User: Which surface of the target does this binder cover? The target is an archaeal protein containing an AsnC/Lrp transcription regulator ligand binding domain, and the minibinder has 80 residues.

Target: MVRAIVLVKSPKKLIAARLRKINSVYDSFPTSGQFDAVAIIEVEDLGKIKDVTTQIQKISGVERTETMVEVQ

Starting binder: SRGELERVDPETARMLRRQIVDAGEEIYEALKGRMRHNPRLRRKMRRVLRLARRAERGEYSDEEVLRVYKEFFRAMLALQ

A model of the two together, with the target as the first chain:
């Protein structure tokens, strides 16, 4: 299993709740400031991280994401 | 994979240090409003920021940066 932390900039209301509906998003919580939510991802391999982050980036209103991937 | 443990070329080391520093600043700005009445969150954030500050100051060798990144990642996960 591979984990990643995704910081999401989106002015859309309830972005954290929207993120939780995505398969492989284990948890999410709202933030304030430069980013509007944090999503925690857990997938089987590194290739799947990009699939999930691309899916997040396609959510209407998402302006920017930044991703930290767990190493080994 | 058990190849070359903890070896990172200098360019990768610089990238990982930058990522640690940037994420530390960004998560602090994102959560600072919630820290006022949440002492557990303040303690966890203190660990995150300490790791980020040491990375910013270059207090880790390139060979240590992968280990620091793993510690930083775990500290970030603990914030929730």
């Amino acid at each position: 299993m591979v984990r990643a932390i995704v910081l999401v900039k989106s002015p859309k209301k309830l972005i954290a709740a929207r993120l939780r509906k995505i398969n492989s998003v284990y948890d999410s919580f709202p933030t304030s400031g430069q980013f509007d939510a944090v999503a925690i991802i857990e997938v089987e391999d590194l290739g799947k991280i990009k699939d999930v982050t691309t899916q997040i980036q396609k959510i209407s209103g998402v302006e920017r994401t930044e991703t930290m991937v767990e190493v080994q | 994979s058990r190849g070359e443990l903890e070896r990172v070329d200098p360019e990768t080391a610089r990238m990982l240090r930058r990522q640690i520093v940037d994420a530390g600043e960004e998560i602090y700005e994102a959560l600072k409003g919630r820290m006022r009445h949440n002492p557990r969150l303040r303690r966890k954030m203190r660990r995150v920021l300490r790791l980020a500050r040491r990375a910013e100051r270059g207090e880790y060798s390139d060979e240590e940066v992968l280990r620091v990144y793993k510690e930083f990642f775990r500290a970030m996960l603990a914030l929730q």

Model: It covers a largely hydrophobic face of the target's strands and the adjoining loops, using helices 1 and 3. All structures and binding effects here are computed predictions, not laboratory measurements. Each mutant is compared with the parent sequence, meaning the best design so far.

User: Binder Met76, in helix 3, rests on target Ile5. How would M76A change engagement with the target?

Model: It greatly strengthens predicted engagement, and this mutant becomes the parent sequence. Ala76 only grazes Ile5, while binder Ile20 gains contact with target Met68, and binder Glu26 with target Leu7. Removing bulk may let the helices settle better against the strands.

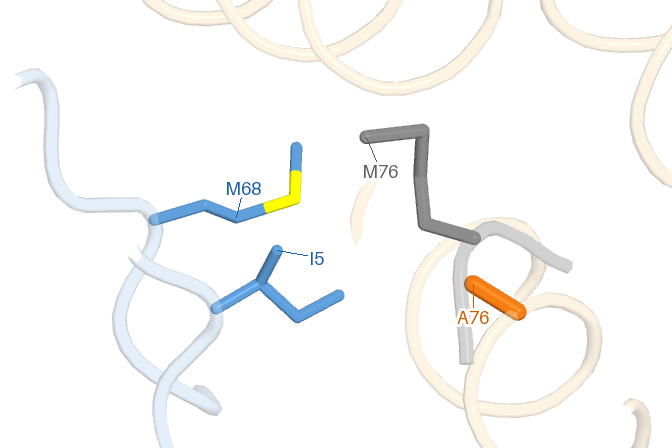
M76A, with the old side chain gray, the new one orange, and target Ile5 and Met68 blue. Only one of the repeated predictions is pictured each time, with dashes for its possible hydrogen bonds; the text follows the consensus of the predictions, so the two can differ.

User: Binder Leu31 touches target Phe29, while binder Phe73 spans target Arg3 to Ile5 and Met68 to Glu70. True or false: L31Y+F73V binds about as well as the parent sequence?

Model: False; it is predicted to bind worse. Tyr31 still meets Phe29, but Val73 reaches only Met68 and Glu70. Losing the broad ring is the likelier cause, though the substitutions are not separated.

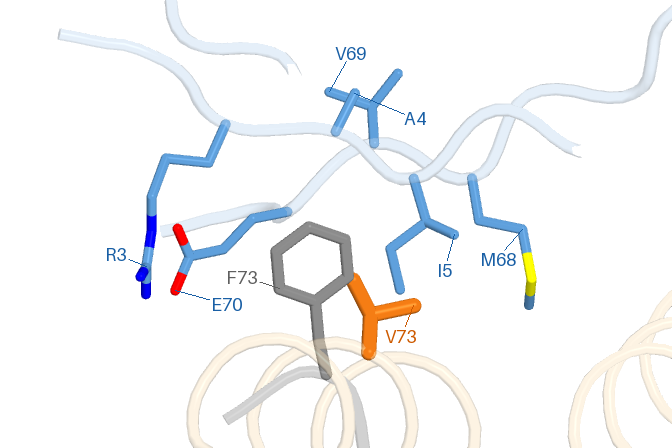
F73V beside target Arg3, Ala4, Ile5, Met68, Val69 and Glu70.

User: Binder Glu25 brushes target Gly33 and Gln34. Binder Tyr69 lies against target Met68, Val69 and Val71, hydrogen bonding to the Val69 backbone. Where does E25P+Y69F land?

Model: Far below the parent sequence in the predictions. Phe69 keeps the packing without the hydrogen bond, and Pro25 makes no stable contact. Proline may distort helix 1, but either substitution could contribute.

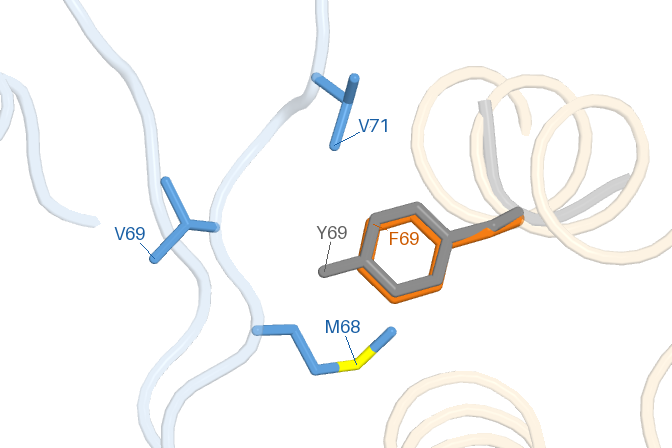
Y69F beside target Met68, Val69 and Val71.

User: Binder Phe72, in helix 3, leans on target Met68. How would F72L change engagement?

Model: It sharply weakens modelled engagement. Leu72 still touches Met68, but helix 1 loses its Ile20 contact there and hydrogen bonds to target Ser32 and Gly33. The phenyl ring may help position both helices.

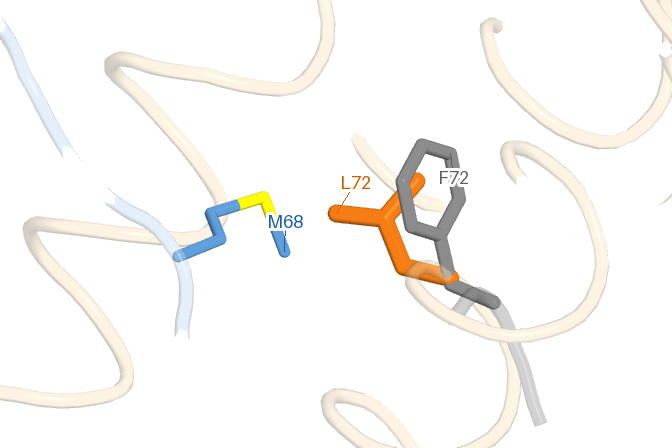
F72L beside target Met68.

User: Binder Asp22, in helix 1, sits near target Glu66, another negative charge. True or false: D22H and the parent sequence bind about equally?

Model: True, as predicted, so the parent stays. His22 replaces the charge repulsion with a hydrogen bond to Glu66. The lack of benefit suggests that this repulsion costs little.

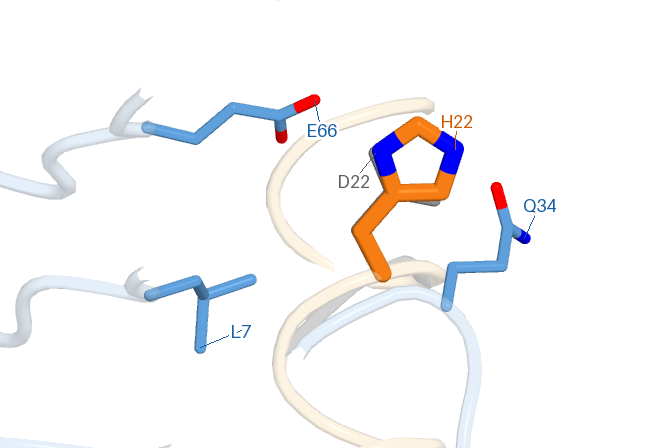
D22H near target Leu7, Gln34 and Glu66.

User: Binder Lys70 lies along target Val71 and hydrogen bonds to the backbone of target Gln72. Where does K70Y land?

Model: Far below the parent sequence in predicted binding, with no reliable placement of the binder. A rigid ring may suit this loop less than flexible lysine, but there are no dependable contacts to explain the result.

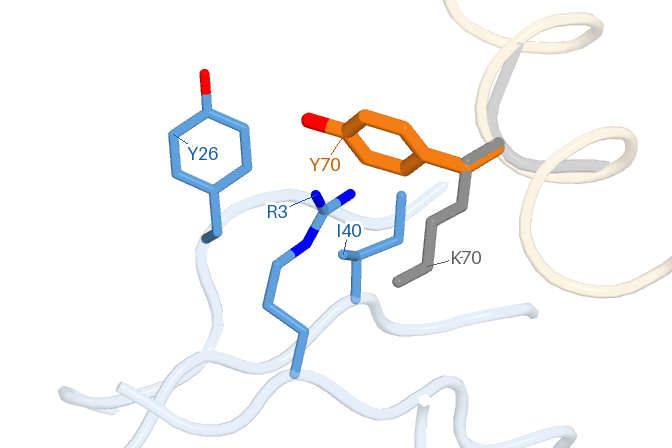
K70Y, with the old binder overlaid on the new pose, near target Arg3, Tyr26 and Ile40.

User: Binder Ala23 contacts target Met68, and binder Ala76 grazes target Ile5. How would A23H+A76L change engagement?

Model: It is expected to weaken engagement greatly. His23 reaches target Leu7, Phe35 and Met68 and hydrogen bonds to target Glu66, while Leu76 presses on Ile5. Yet the helix 1 contacts gained with M76A disappear, suggesting that renewed bulk at position 76 is unwelcome.

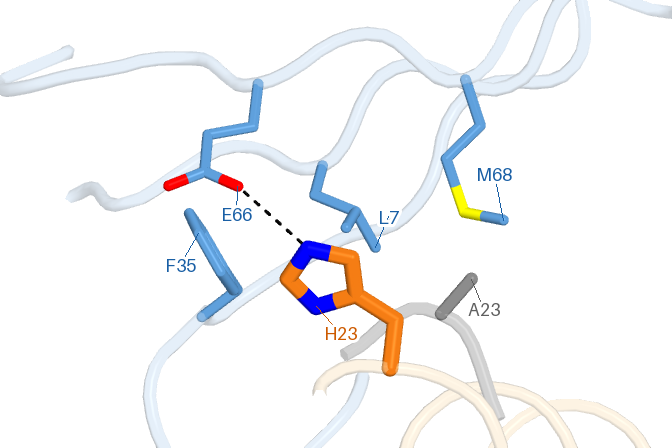
A23H among target Leu7, Phe35, Glu66 and Met68.

User: Binder Glu26 touches target Leu7 and hydrogen bonds to target Thr31 and the backbone of the Gly33 to Phe35 loop. Binder Ala30 sits against target Phe29 and Thr31. True or false: E26D+A30E binds about like the parent sequence?

Model: False; computed binding is far worse, and the binder's position is uncertain. Aspartate may be too short to reach the loop, or glutamate too large for the space at position 30.

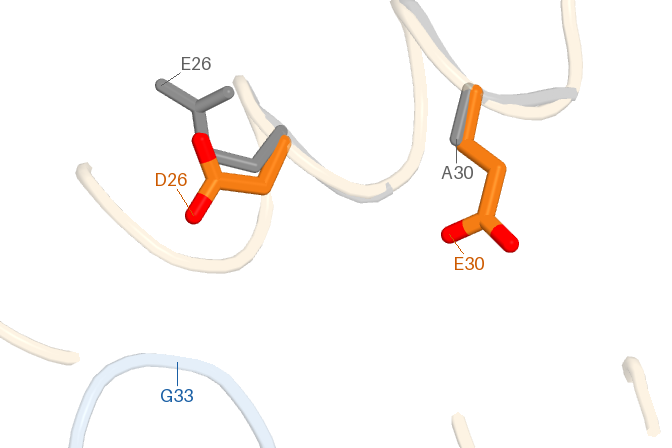
E26D+A30E near target Gly33, with the old binder overlaid on the new pose.

User: Returning to binder Phe72 and its contact with target Met68, where does F72H land?

Model: Far below the parent sequence, by prediction. His72 keeps that contact, but binder Ile20 and Leu31 lose their hold on target Met68 and Phe29, respectively. Taken with F72L, this suggests that the position needs both size and hydrophobicity.

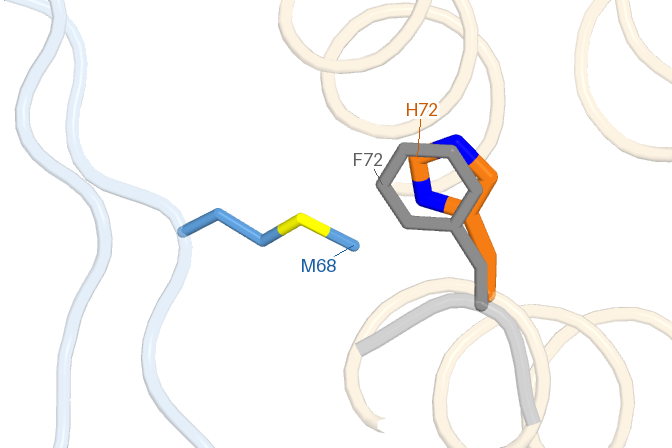
F72H beside target Met68.

User: Binder Glu26 bonds to the target's loop, and binder Leu66 touches target Val71. How would E26F+L66F change engagement?

Model: It greatly weakens predicted engagement. Phe66 stays on Val71, but Phe26 now meets target Leu7, Val8, Lys9, Asp36 and Val38, and binder Gln19 loses its hydrogen bond to target Thr67. The ring at 26 may push helix 1 out of place, though L66F could share the blame.

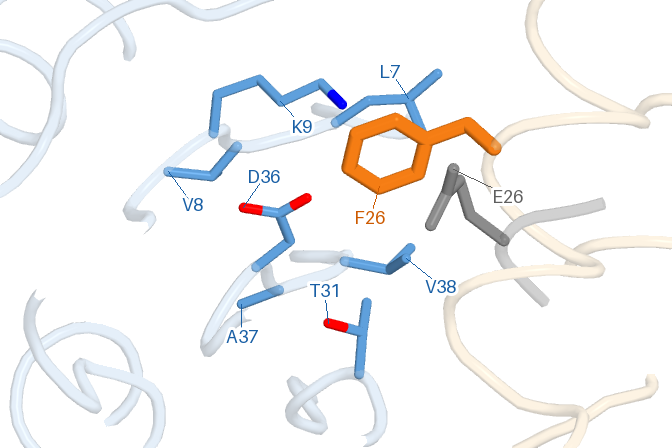
E26F among target Leu7, Val8, Lys9, Thr31, Asp36 and Val38.

User: D22Y also removes the binder's negative charge beside target Glu66. True or false: this mutant and the parent sequence bind about equally?

Model: False; it is modelled to bind worse. Tyr22 lies against target Phe35, and target Met68 trades its contact with binder Ile20 for one with binder Gln19. Since histidine is tolerated, the larger ring may be nudging the helix.

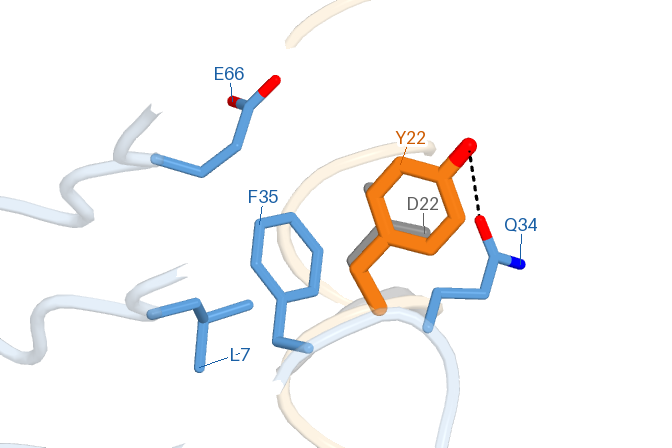
D22Y near target Leu7, Gln34, Phe35 and Glu66.

User: Binder Ala30 nestles against target Phe29 and Thr31, its backbone bonding to Thr31, while binder Leu66 meets target Val71. Where does A30L+L66V land?

Model: Far below the parent sequence in computed binding. The binder shifts, with Leu30 now on target Leu7 and Asp36, and Val66 hardly reaching Val71. Binder Glu26 gains a salt bridge to target Arg64, but hydrogen bonds to target Thr31 and Thr67 are lost. Crowding at position 30 is a plausible cause, although it is not isolated.

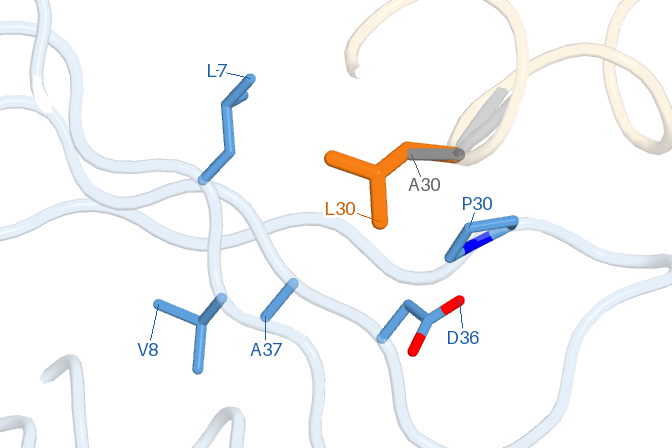
A30L, with the old binder overlaid on the new pose, near target Leu7, Val8, Pro30, Asp36 and Ala37.

User: Binder Leu16 makes no consistent target contact, while binder Glu26 has its hydrogen bond network with target Thr31 and the loop. How would L16Y+E26A change engagement?

Model: It strengthens predicted engagement, and both substitutions join M76A in the parent sequence. Tyr16 just brushes target Val71. Ala26 gives up the side chain bonds but keeps its contact with target Leu7 and its backbone bond to Thr31. Binder Gln19 gains packing against target Met68, and binder Asp22 a hydrogen bond to target Gln34. A small residue may fit here without the cost of burying a charge, though neither substitution can take sole credit.

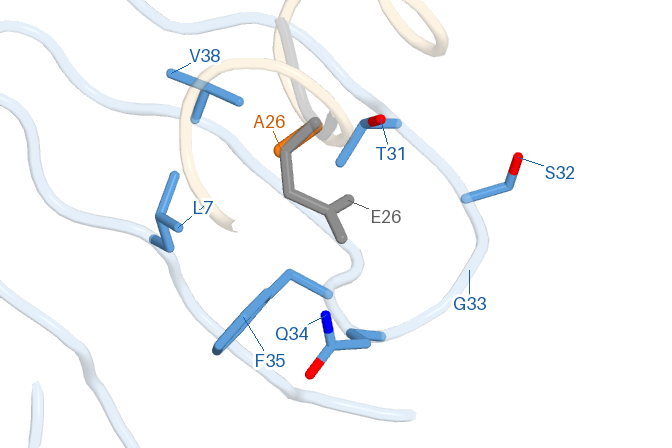
E26A beside target Leu7, Thr31 to Phe35, and Val38.

User: Binder Tyr69 covers target Met68, Val69 and Val71 and bonds to the Val69 backbone. True or false: Y69H binds about as well as the new parent sequence?

Model: True, they are predicted to bind about equally, and Tyr69 stays. His69 touches only Met68, so the hydrogen bond seems dispensable. That points toward proline as the problem in E25P+Y69F, although the parent differs.

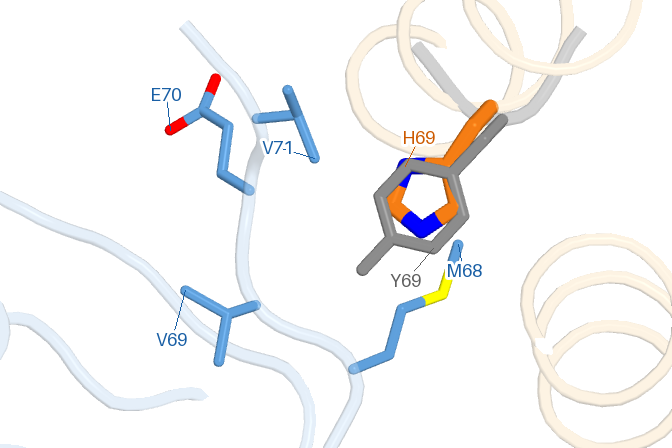
Y69H beside target Met68, Val69, Glu70 and Val71.

User: Binder Glu29, in helix 1, hydrogen bonds to target Ser32. Where does E29Q land?

Model: On par in the predictions, so it is not carried forward. Gln29 only skims target Thr31 and Ser32, and binder Leu31 loses contact with target Phe29. These interactions probably contribute little.

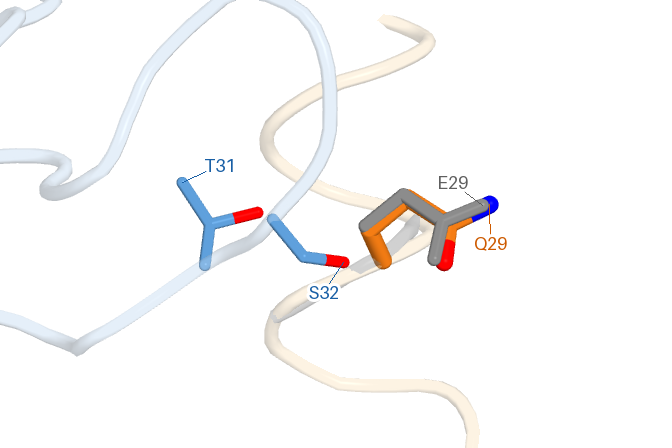
E29Q near target Thr31 and Ser32.

User: Binder Ala23 now lightly touches target Leu7 and Met68. How would A23F change engagement?

Model: It leaves modelled engagement about unchanged, so Ala23 stays. Phe23 spreads across target Ile5, Leu7, Glu66, Thr67 and Met68, while binder Asp22 loses contact with Glu66. There appears to be room for a ring, but the contacts do not explain why filling it brings no gain.

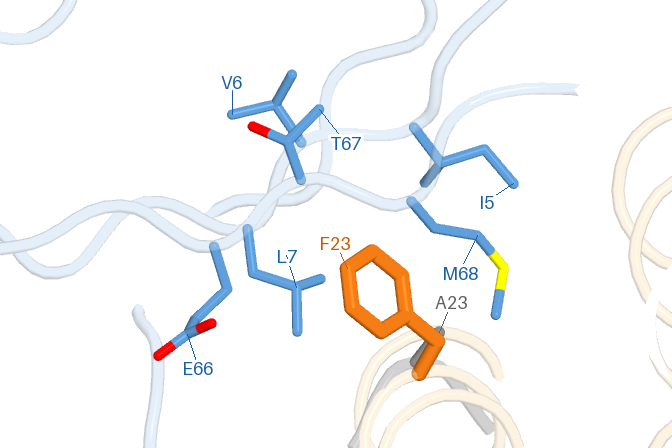
A23F among target Ile5, Val6, Leu7, Glu66, Thr67 and Met68.

User: Which design ranks best overall?

Model: The one carrying L16Y+E26A+M76A, which has a confidently modelled interface and is predicted to bind far better than the start.

Its sequence: SRGELERVDPETARMYRRQIVDAGEAIYEALKGRMRHNPRLRRKMRRVLRLARRAERGEYSDEEVLRVYKEFFRAALALQ

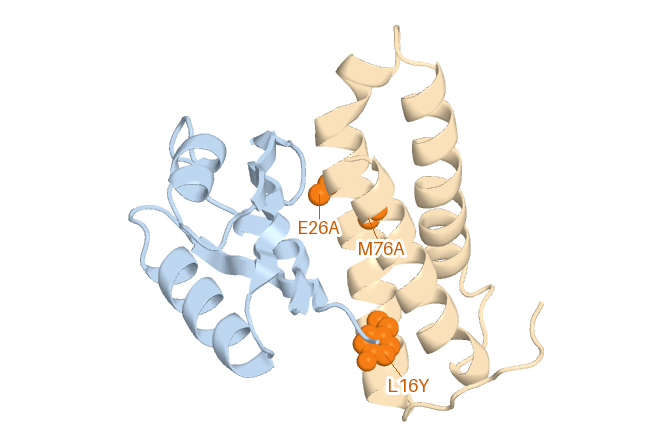
The whole final complex, with the target pale blue, the binder pale orange, and side chains that differ from the start as orange spheres.

User: What does this target want from a binder?

Model: The predictions favor a hydrophobic helix 3 across the target's strands. Binder Phe72 sits on target Met68, binder Phe73 bridges target Ile5 and Met68, and binder Leu77 meets target Arg3, Ile5 and Ile40. Binder Leu66, Tyr69 and Lys70 gather around target Val71, while on helix 1 Gln19 bonds to the backbone of target Thr67.

They also favor alanine at binder position 76, facing target Ile5, and apparently at 26 and 30, where the binder's backbone bonds to target Thr31. The binder tolerates histidine at 22 or 69, phenylalanine at 23 and glutamine at 29, without predicted gain.

They disfavor methionine at binder position 76, leucine or histidine at 72, and tyrosine at 22 or 70. Paired substitutions also argue, less certainly, against shrinking Phe73, placing proline in helix 1, or adding bulk at 26, 30 or 76. Overall, a close fit of both helices seems to matter more than extra contacts from any one side chain.